The target is small ribosomal subunit protein uS4 from Nitrososphaerota, possibly just one domain of it.

Target sequence: MGDPKTPRRVWKKPKRPLNYDLMMDELKTLGTFGLKTKRELWKTQTELSRLRLQARSLLALRQEIRERKEPILIQSLSKIGLVDQNSTLDDVLNLQVTDLLARRLQTIAQRKLYFKTPYQARQAIVHGHIMIGDNVVTIPSYIVKTEEETKIHLIPESRFNETLSKPESDLGSPETENLESETNDQSKNEEPSVEQDAPKESTE

Starting binder: QSPQDALEEYMLEFFPMLDEYAAAGMSEEEMIAKMRQTVAENPDLDEDDLELGLIFYELWAELREAARRQQ

Predicted structure:
């Protein structure tokens, strides 16, 4: 045969079990962490799968080799706050996707700067209101290192400085200087009516 | 059982298939096209299934490239 042989396995279709409970868990996670798309969640899940594969690979090694490689993995994961320096490979195998999602700048900024919702925090990040140390970070999915957590703050020019620093009156910064993006969030309500309100493109 | 475990079970079946196809000489473009064709030909699959498959492919390709560089 002059061309490559046909693989012996039939191409397996990429299908997940579909059931109501799995779909509802997915939607709850998207809402809790302010993710815009299922893709964001799936990418996080596959990154967790990568970590678990790495941990399992190390567990299969001879003890001598594992003792040299395990600390390297644990130290790198400890730097991003997923495990402690005293953690083991079993602790890596017990990580949950929510542990990874909790390390997103979006999630940590919401907690530290008192954003009302994760969506508000996301908007502030995208529009350049958030600094880590001396650098503006505009990526909501940026993975915050443990040493960076105390360095997260608003830029001096942000009006969020006046509204978010109030303890119990943190109302989510209705006076955001990001006026245009607020309208897209309204249309993003996308209640099903994405097509109905979303014909907003079609009504133009 | 969990959404993470279900995803990993699928991944572990998917990666050996990709290894076989790559060993048979299938290019990246051909493997992606095969994935799109499979979804198009199967009425019980949708764009979410394709998107997840492409994410798995991306991870597989990264792992394969990393292993190649350590040779």
């Amino acid at each position: 045969m002059g061309d490559p042989k046909t693989p012996r396995r039939v191409w397996k279709k990429p299908k997940r079990p579909l059931n109501y409970d799995l779909m509802m868990d997915e939607l709850k996670t998207l809402g809790t962490f302010g993710l815009k798309t299922k893709r964001e969640l799936w990418k996080t899940q596959t990154e967790l799968s990568r970590l678990r594969l790495q941990a399992r690979s190390l567990l299969a090694l001879r003890q001598e080799i594992r003792e040299r490689k395990e600390p390297i993995l644990i130290q790198s994961l400890s730097k991003i706050g997923l495990v402690d320096q005293n953690s083991t490979l079993d602790d890596v195998l017990n990580l949950q996707v929510t542990d990874l999602l909790a390390r997103r700048l979006q999630t940590i900024a919401q907690r530290k700067l008192y954003f009302k919702t994760p969506y508000q925090a996301r908007q502030a990040i995208v529009h350049g209101h958030i600094m880590i140390g001396d650098n503006v970070v505009t990526i909501p999915s940026y993975i915050v290192k443990t040493e960076e957590e105390t360095k997260i703050h608003l830029i001096p020019e942000s009006r969020f400085n006046e509204t978010l620093s109030k303890p119990e009156s943190d109302l989510g910064s209705p006076e955001t200087e990001n006026l245009e993006s607020e309208t897209n969030d309204q249309s993003k309500n996308e209640e099903p009516s994405v097509e109905q309100d979303a014909p907003k493109e079609s009504t133009e | 059982q969990s959404p993470q475990d279900a995803l990993e079970e699928y991944m572990l079946e998917f990666f050996p298939m990709l290894d076989e196809y790559a060993a048979a000489g299938m290019s990246e473009e051909e493997m992606i096209a095969k994935m799109r064709q499979t979804v198009a030909e199967n009425p019980d699959l949708d764009e979410d299934d394709l998107e997840l498959g492409l994410i798995f492919y991306e991870l597989w390709a990264e792992l394969r490239e990393a292993a190649r560089r350590q040779q």

Every structure here, and every gain, loss or lack of change in binding, is a computed estimate rather than a measurement.

## Trial 1: L7->F

L7, in the binder's first helix, packed against target Q45. With L7->F, computed binding went down relative to the starting design, which remained the reference.

The ring reached target L18, W42, Q45 and T46, but the binder shifted, and its Y10 and M11 lost their packing on target K13 and L53. The larger side chain may have made room for itself at its neighbours' expense.

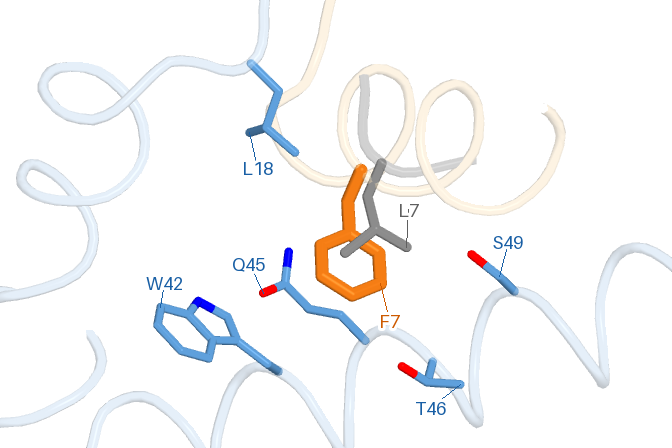
L7->F near target W42, Q45 and T46, with the old side chain gray, the new one orange and target residues blue. Dashes in these pictures mark polar contacts in a single prediction; the text follows the consensus of the predictions, so the two can differ.

## Trial 2: L7->F and K34->Q

The same replacement of L7, the binder residue against target Q45, was paired with K34->Q in helix 2, where the lysine had no steady target contact. The pair was predicted to be damaging and was dropped.

F7 packed on target W42 and Q45, while Q34 stayed out of the interface. Binder E8 lost its hydrogen bond to target S49, a possible cost of accommodating the ring.

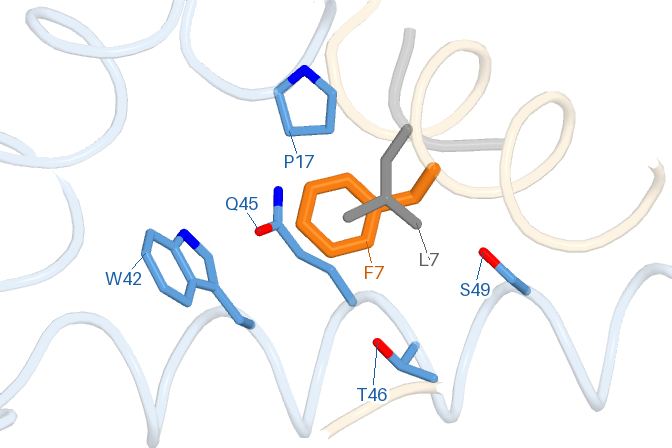
L7->F beside target W42, Q45 and T46.

## Trial 3: D44->A

D44, in the loop between binder helices 2 and 3, formed a salt bridge with target K13. D44->A was predicted to be strongly advantageous and became the reference.

Alanine only grazed K13. However, binder L45 now packed on target W11, and binder Q1 and E9 made polar contacts with target R16, although some contacts elsewhere disappeared. An exposed salt bridge can be worth little, and giving this one up may have let the binder settle differently.

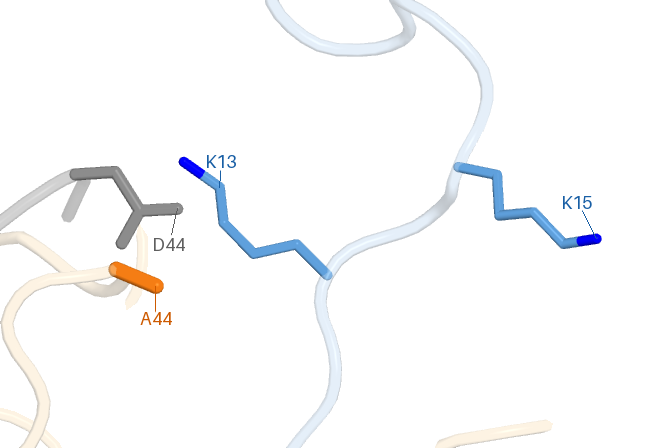
D44->A near target K13 and K15.

## Trial 4: E8->N and M35->L

Binder E8, in helix 1, hydrogen-bonded to target S49 and formed salt bridges with R52 and R56. M35, in helix 2, packed on target W11. Computed binding fell sharply with E8->N and M35->L, and neither was kept.

The variant could not be placed reliably on the target. Asparagine lacks the charge to pair with arginines, and branched leucine may fit the tryptophan less well than flexible methionine. Either could be responsible.

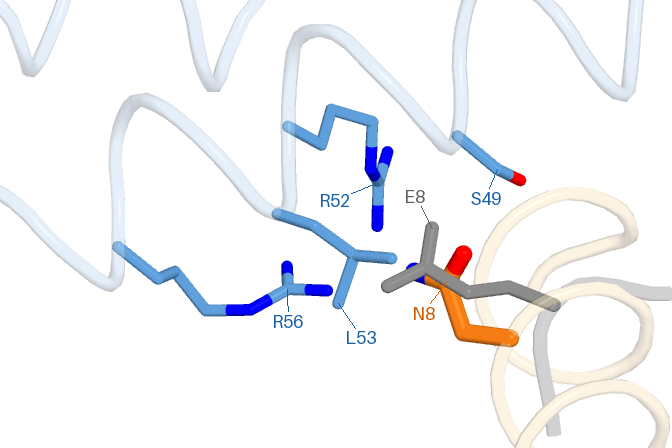
E8->N near target S49, R52 and R56, with the variant laid onto the reference pose.

## Trial 5: F14->E and L45->Y

Binder F14, in helix 1, and L45, in the loop, both lay against target W11, with L45 also touching K13. Together, F14->E and L45->Y were predicted to be severely damaging, so the reference stood.

No dependable binding arrangement emerged. A buried charge and a bulkier loop residue could each have spoiled the hydrophobic surroundings of W11.

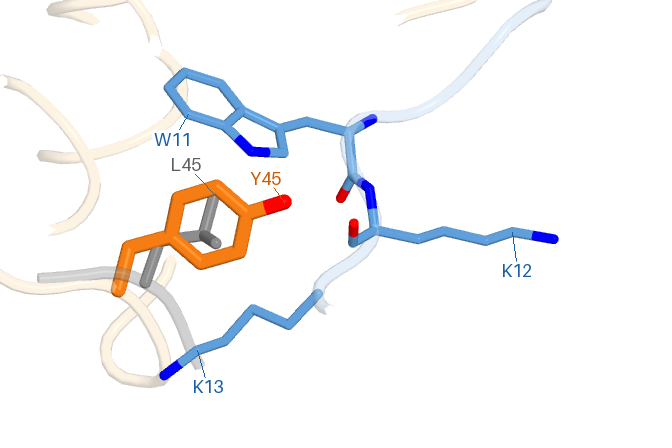
L45->Y near target W11, K12 and K13, with the variant overlaid on the reference pose.

## Trial 6: E9->Q and L45->G

E9, in binder helix 1, formed a salt bridge with target R16, while loop residue L45 covered target W11 and K13. E9->Q with L45->G sent computed binding far down and was discarded.

Q9 held no steady contact, G45 scarcely reached K13, and the binder moved. Glycine removes packing surface and loosens a loop, which plausibly mattered, but the lost charge pair may also have contributed.

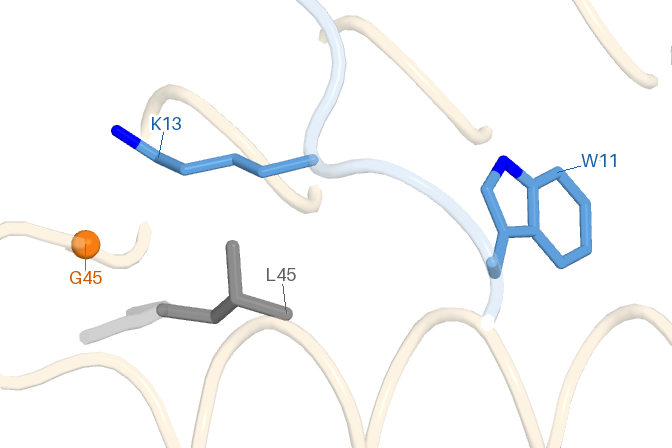
L45->G near target W11 and K13.

## Trial 7: L59->E

L59, in binder helix 3, packed on target T46 and R50. L59->E lowered computed binding and was not retained.

Glutamate preserved those contacts and added a salt bridge with R50, yet it also lay against the target's negatively charged E47. Binder D5 and E9 lost their salt bridges to target R52 and R16. The new charge pair apparently did not repay these losses and the removal of a hydrophobic side chain.

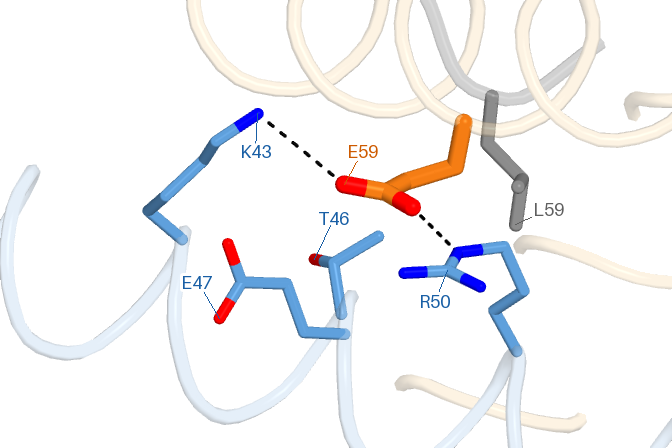
L59->E among target T46, E47 and R50.

## Trial 8: F56->L

Binder F56, in helix 3, only brushed target T46. F56->L was predicted to be damaging, leaving the reference unchanged.

Leucine touched T46 just as lightly, so local contacts do not explain the result. Distant polar contacts with target R16 and R52 vanished, suggesting that the ring might help hold the binder's helices in position.

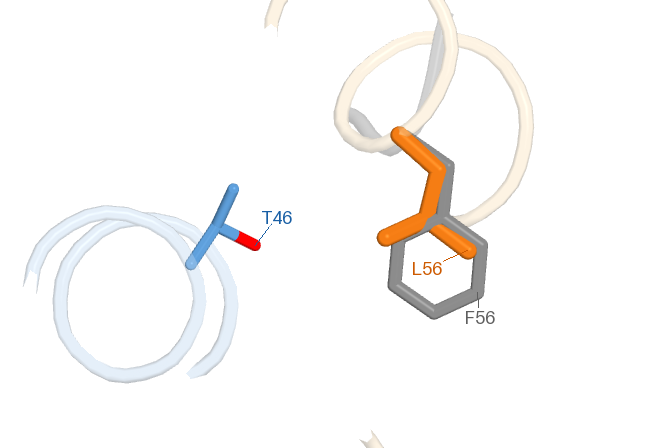
F56->L beside target T46.

## Trial 9: E20->S and G53->M

E20, in binder helix 1, packed on target P7 and R9 and hydrogen-bonded to the backbone of R8 and R9. G53, in helix 3, was marginally in touch with target W11. Computed binding dropped steeply with E20->S and G53->M, and both were set aside.

Serine made no lasting contact. Methionine packed on target W11 and P14, but the binder shifted and lost polar contacts with target R16 and S49. Crowding at position 53 is one possible cause, though the edits were not separated.

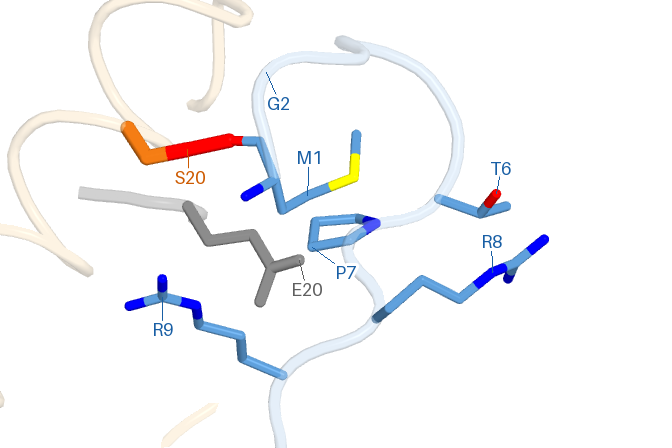
E20->S near target P7, R8 and R9.

## Trial 10: L7->F and P16->A

In binder helix 1, L7 packed on target Q45 and P16 on target R9. L7->F with P16->A was predicted to be advantageous, and both joined D44->A in the new reference.

F7 contacted target W42, Q45 and T46, and A16 still packed on R9, although the polar contacts with target R16 were lost. Proline distorts helices, so alanine may have helped this one accommodate the ring. Since the earlier L7->F trials also lacked D44->A, neither new edit can take sole credit.

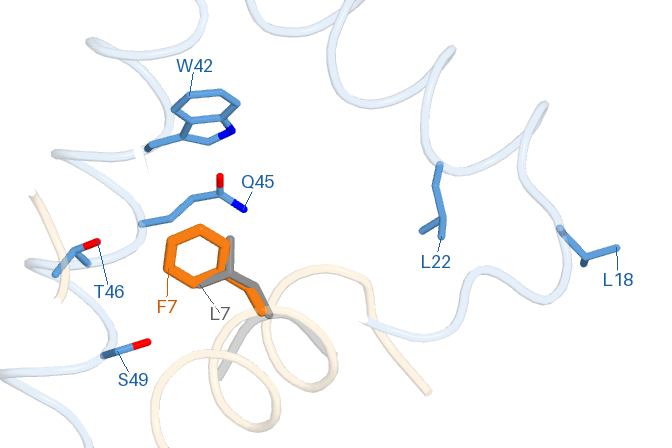
L7->F against target W42, Q45 and T46.

## Trial 11: F7->Y and E8->R

Binder F7 lay on target W42, Q45 and T46, and its neighbour E8 engaged target S49, R52 and R56. F7->Y and E8->R proved highly damaging in the prediction and were rejected.

The binder's placement became uncertain. An arginine facing the target's arginines would probably be repelled, and tyrosine's hydroxyl may also have been hard to bury.

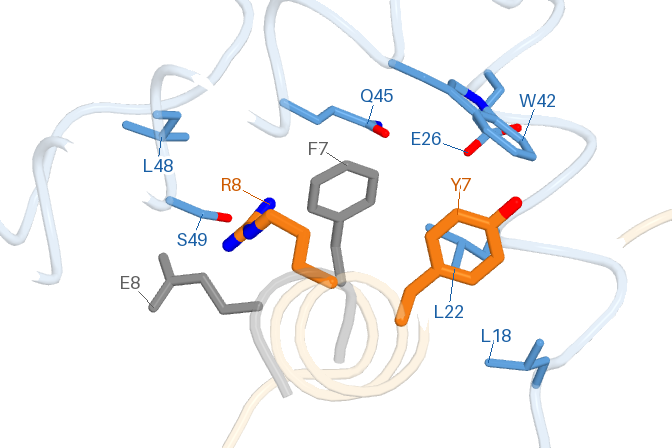
F7->Y and E8->R, with target W42, Q45 and S49.

## Trial 12: F56->A

F56, in binder helix 3, still made only glancing contact with target T46. With F56->A, computed binding went down a long way, and phenylalanine stayed.

Alanine had no steady target contact, and binder E20 and D49 lost packing on target P7 and K13. Both smaller replacements had now fared poorly, consistent with F56 supporting the binder's own core.

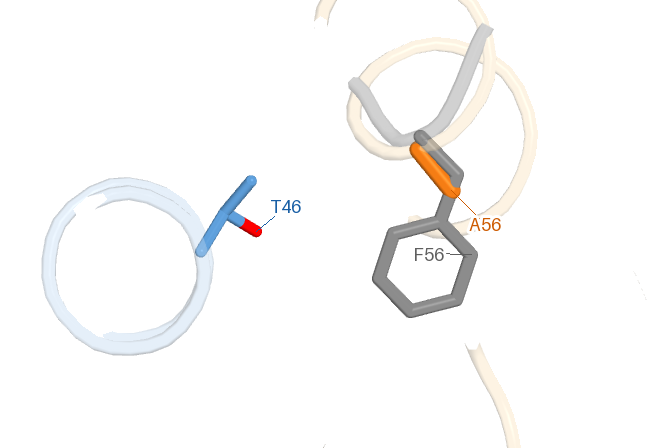
F56->A near target T46.

## Trial 13: P3->A and A44->D

P3, early in binder helix 1, grazed target L22 and D25, while loop residue A44 made a backbone hydrogen bond to target K13. P3->A with A44->D was predicted to be tolerated, but with no clear gain it did not replace the reference.

A3 lightly touched L22, and D44 barely reached K13, without re-forming its original salt bridge. Alanine's earlier advantage may therefore have depended on context, unless P3->A masked a loss.

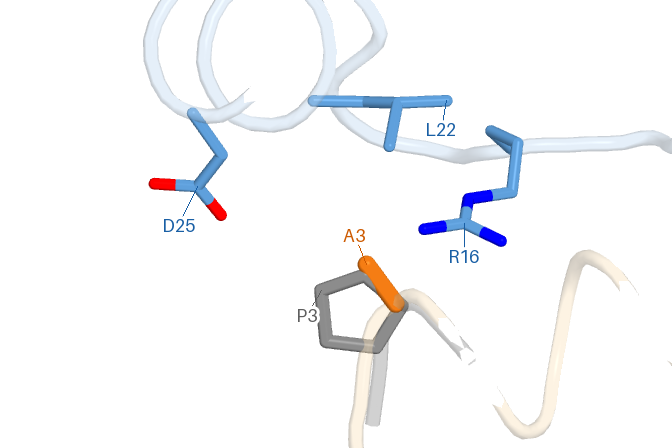
P3->A near target L22 and D25.

## Trial 14: E20->H

Binder E20 packed on target P7 and R9, hydrogen-bonded to the backbone of R8 and R9, and formed a salt bridge with R9. E20->H left computed binding about level, and the reference was retained.

Histidine only skimmed R8 and R9. Glutamate's many contacts apparently contributed little overall, perhaps because water competes well for this exposed stretch of the target.

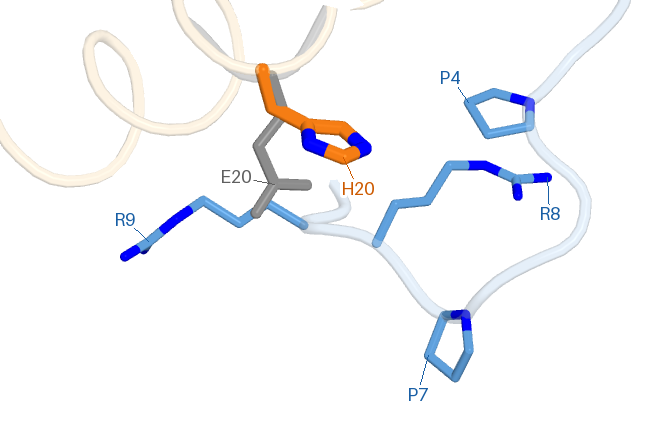
E20->H near target P7, R8 and R9.

## Trial 15: Y10->Q and D48->I

Y10, in binder helix 1, hydrogen-bonded to target W11 and packed on P14. D48, in helix 3, formed a salt bridge with target K38 and packed on W42. Y10->Q with D48->I was predicted to be damaging and was not carried forward.

The replacements still packed on P14 and W42, respectively, but both polar interactions disappeared, as did binder A44's backbone bond to target K13. Packing alone seemed insufficient at one or both positions.

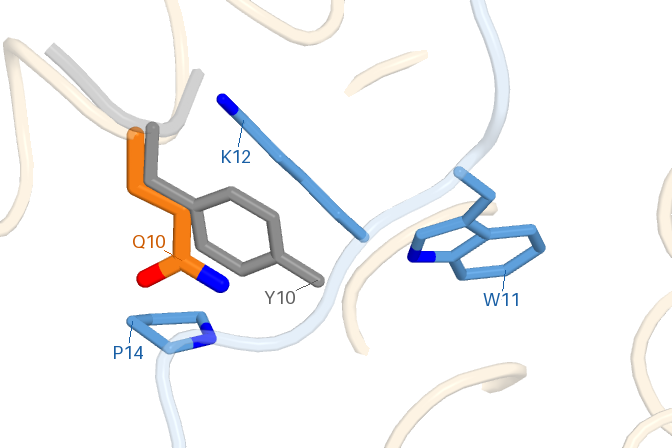
Y10->Q near target W11, K12 and P14.

## Trial 16: E8->L and E20->I

These binder glutamates in helix 1 faced basic patches, E8 pairing with target R52 and R56, and E20 with R9. Computed binding declined with E8->L and E20->I, so both glutamates remained.

L8 packed on target S49 and R56, and I20 on R9, but neither could form salt bridges. Binder Q4 also left target Q45 and L48 for R52 and Q96. Because histidine was tolerated at position 20, E8->L is the likelier cause, though it was not tested alone.

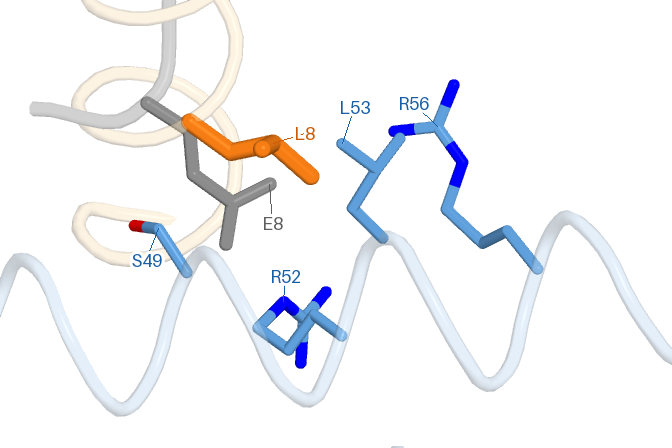
E8->L near target S49, R52 and R56.

## The final design

The best design came from trial 10 and carried L7->F, P16->A and D44->A. Its modelled interface was confident, and its predicted binding was far better than the start's.

Final binder: QSPQDAFEEYMLEFFAMLDEYAAAGMSEEEMIAKMRQTVAENPALDEDDLELGLIFYELWAELREAARRQQ

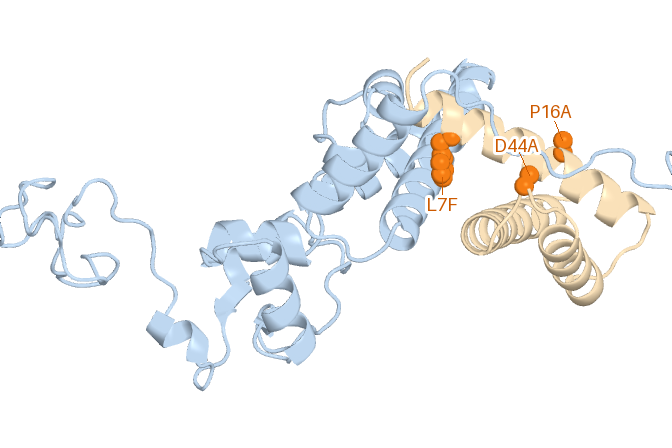
The final complex, with the target pale blue, the binder pale orange and the changed side chains as orange spheres.

The predictions favor a binder that surrounds target W11 with hydrophobic side chains, here F14, M17, M35, V39 and L45. They also favor nonpolar cover for the target helix bearing W42 and T46, supplied by binder F7, L52, I55 and L59. Phenylalanine at position 7 was favored only alongside alanines at 16 and 44.

Around this packing, the modelled interface pairs acids with the target's basic residues: binder E8 and D5 with the R52/R56 patch, D48 with K38, and D49 with K13. Binder Y10 adds a hydrogen bond to target W11. Position 20 accepted histidine, and a salt bridge from position 44 was dispensable.

The predictions argue against shrinking F56 or making L59 acidic. From paired edits, they also caution against removing or reversing E8's charge, putting a charge at position 14, replacing L45 with glycine or tyrosine, or crowding position 53.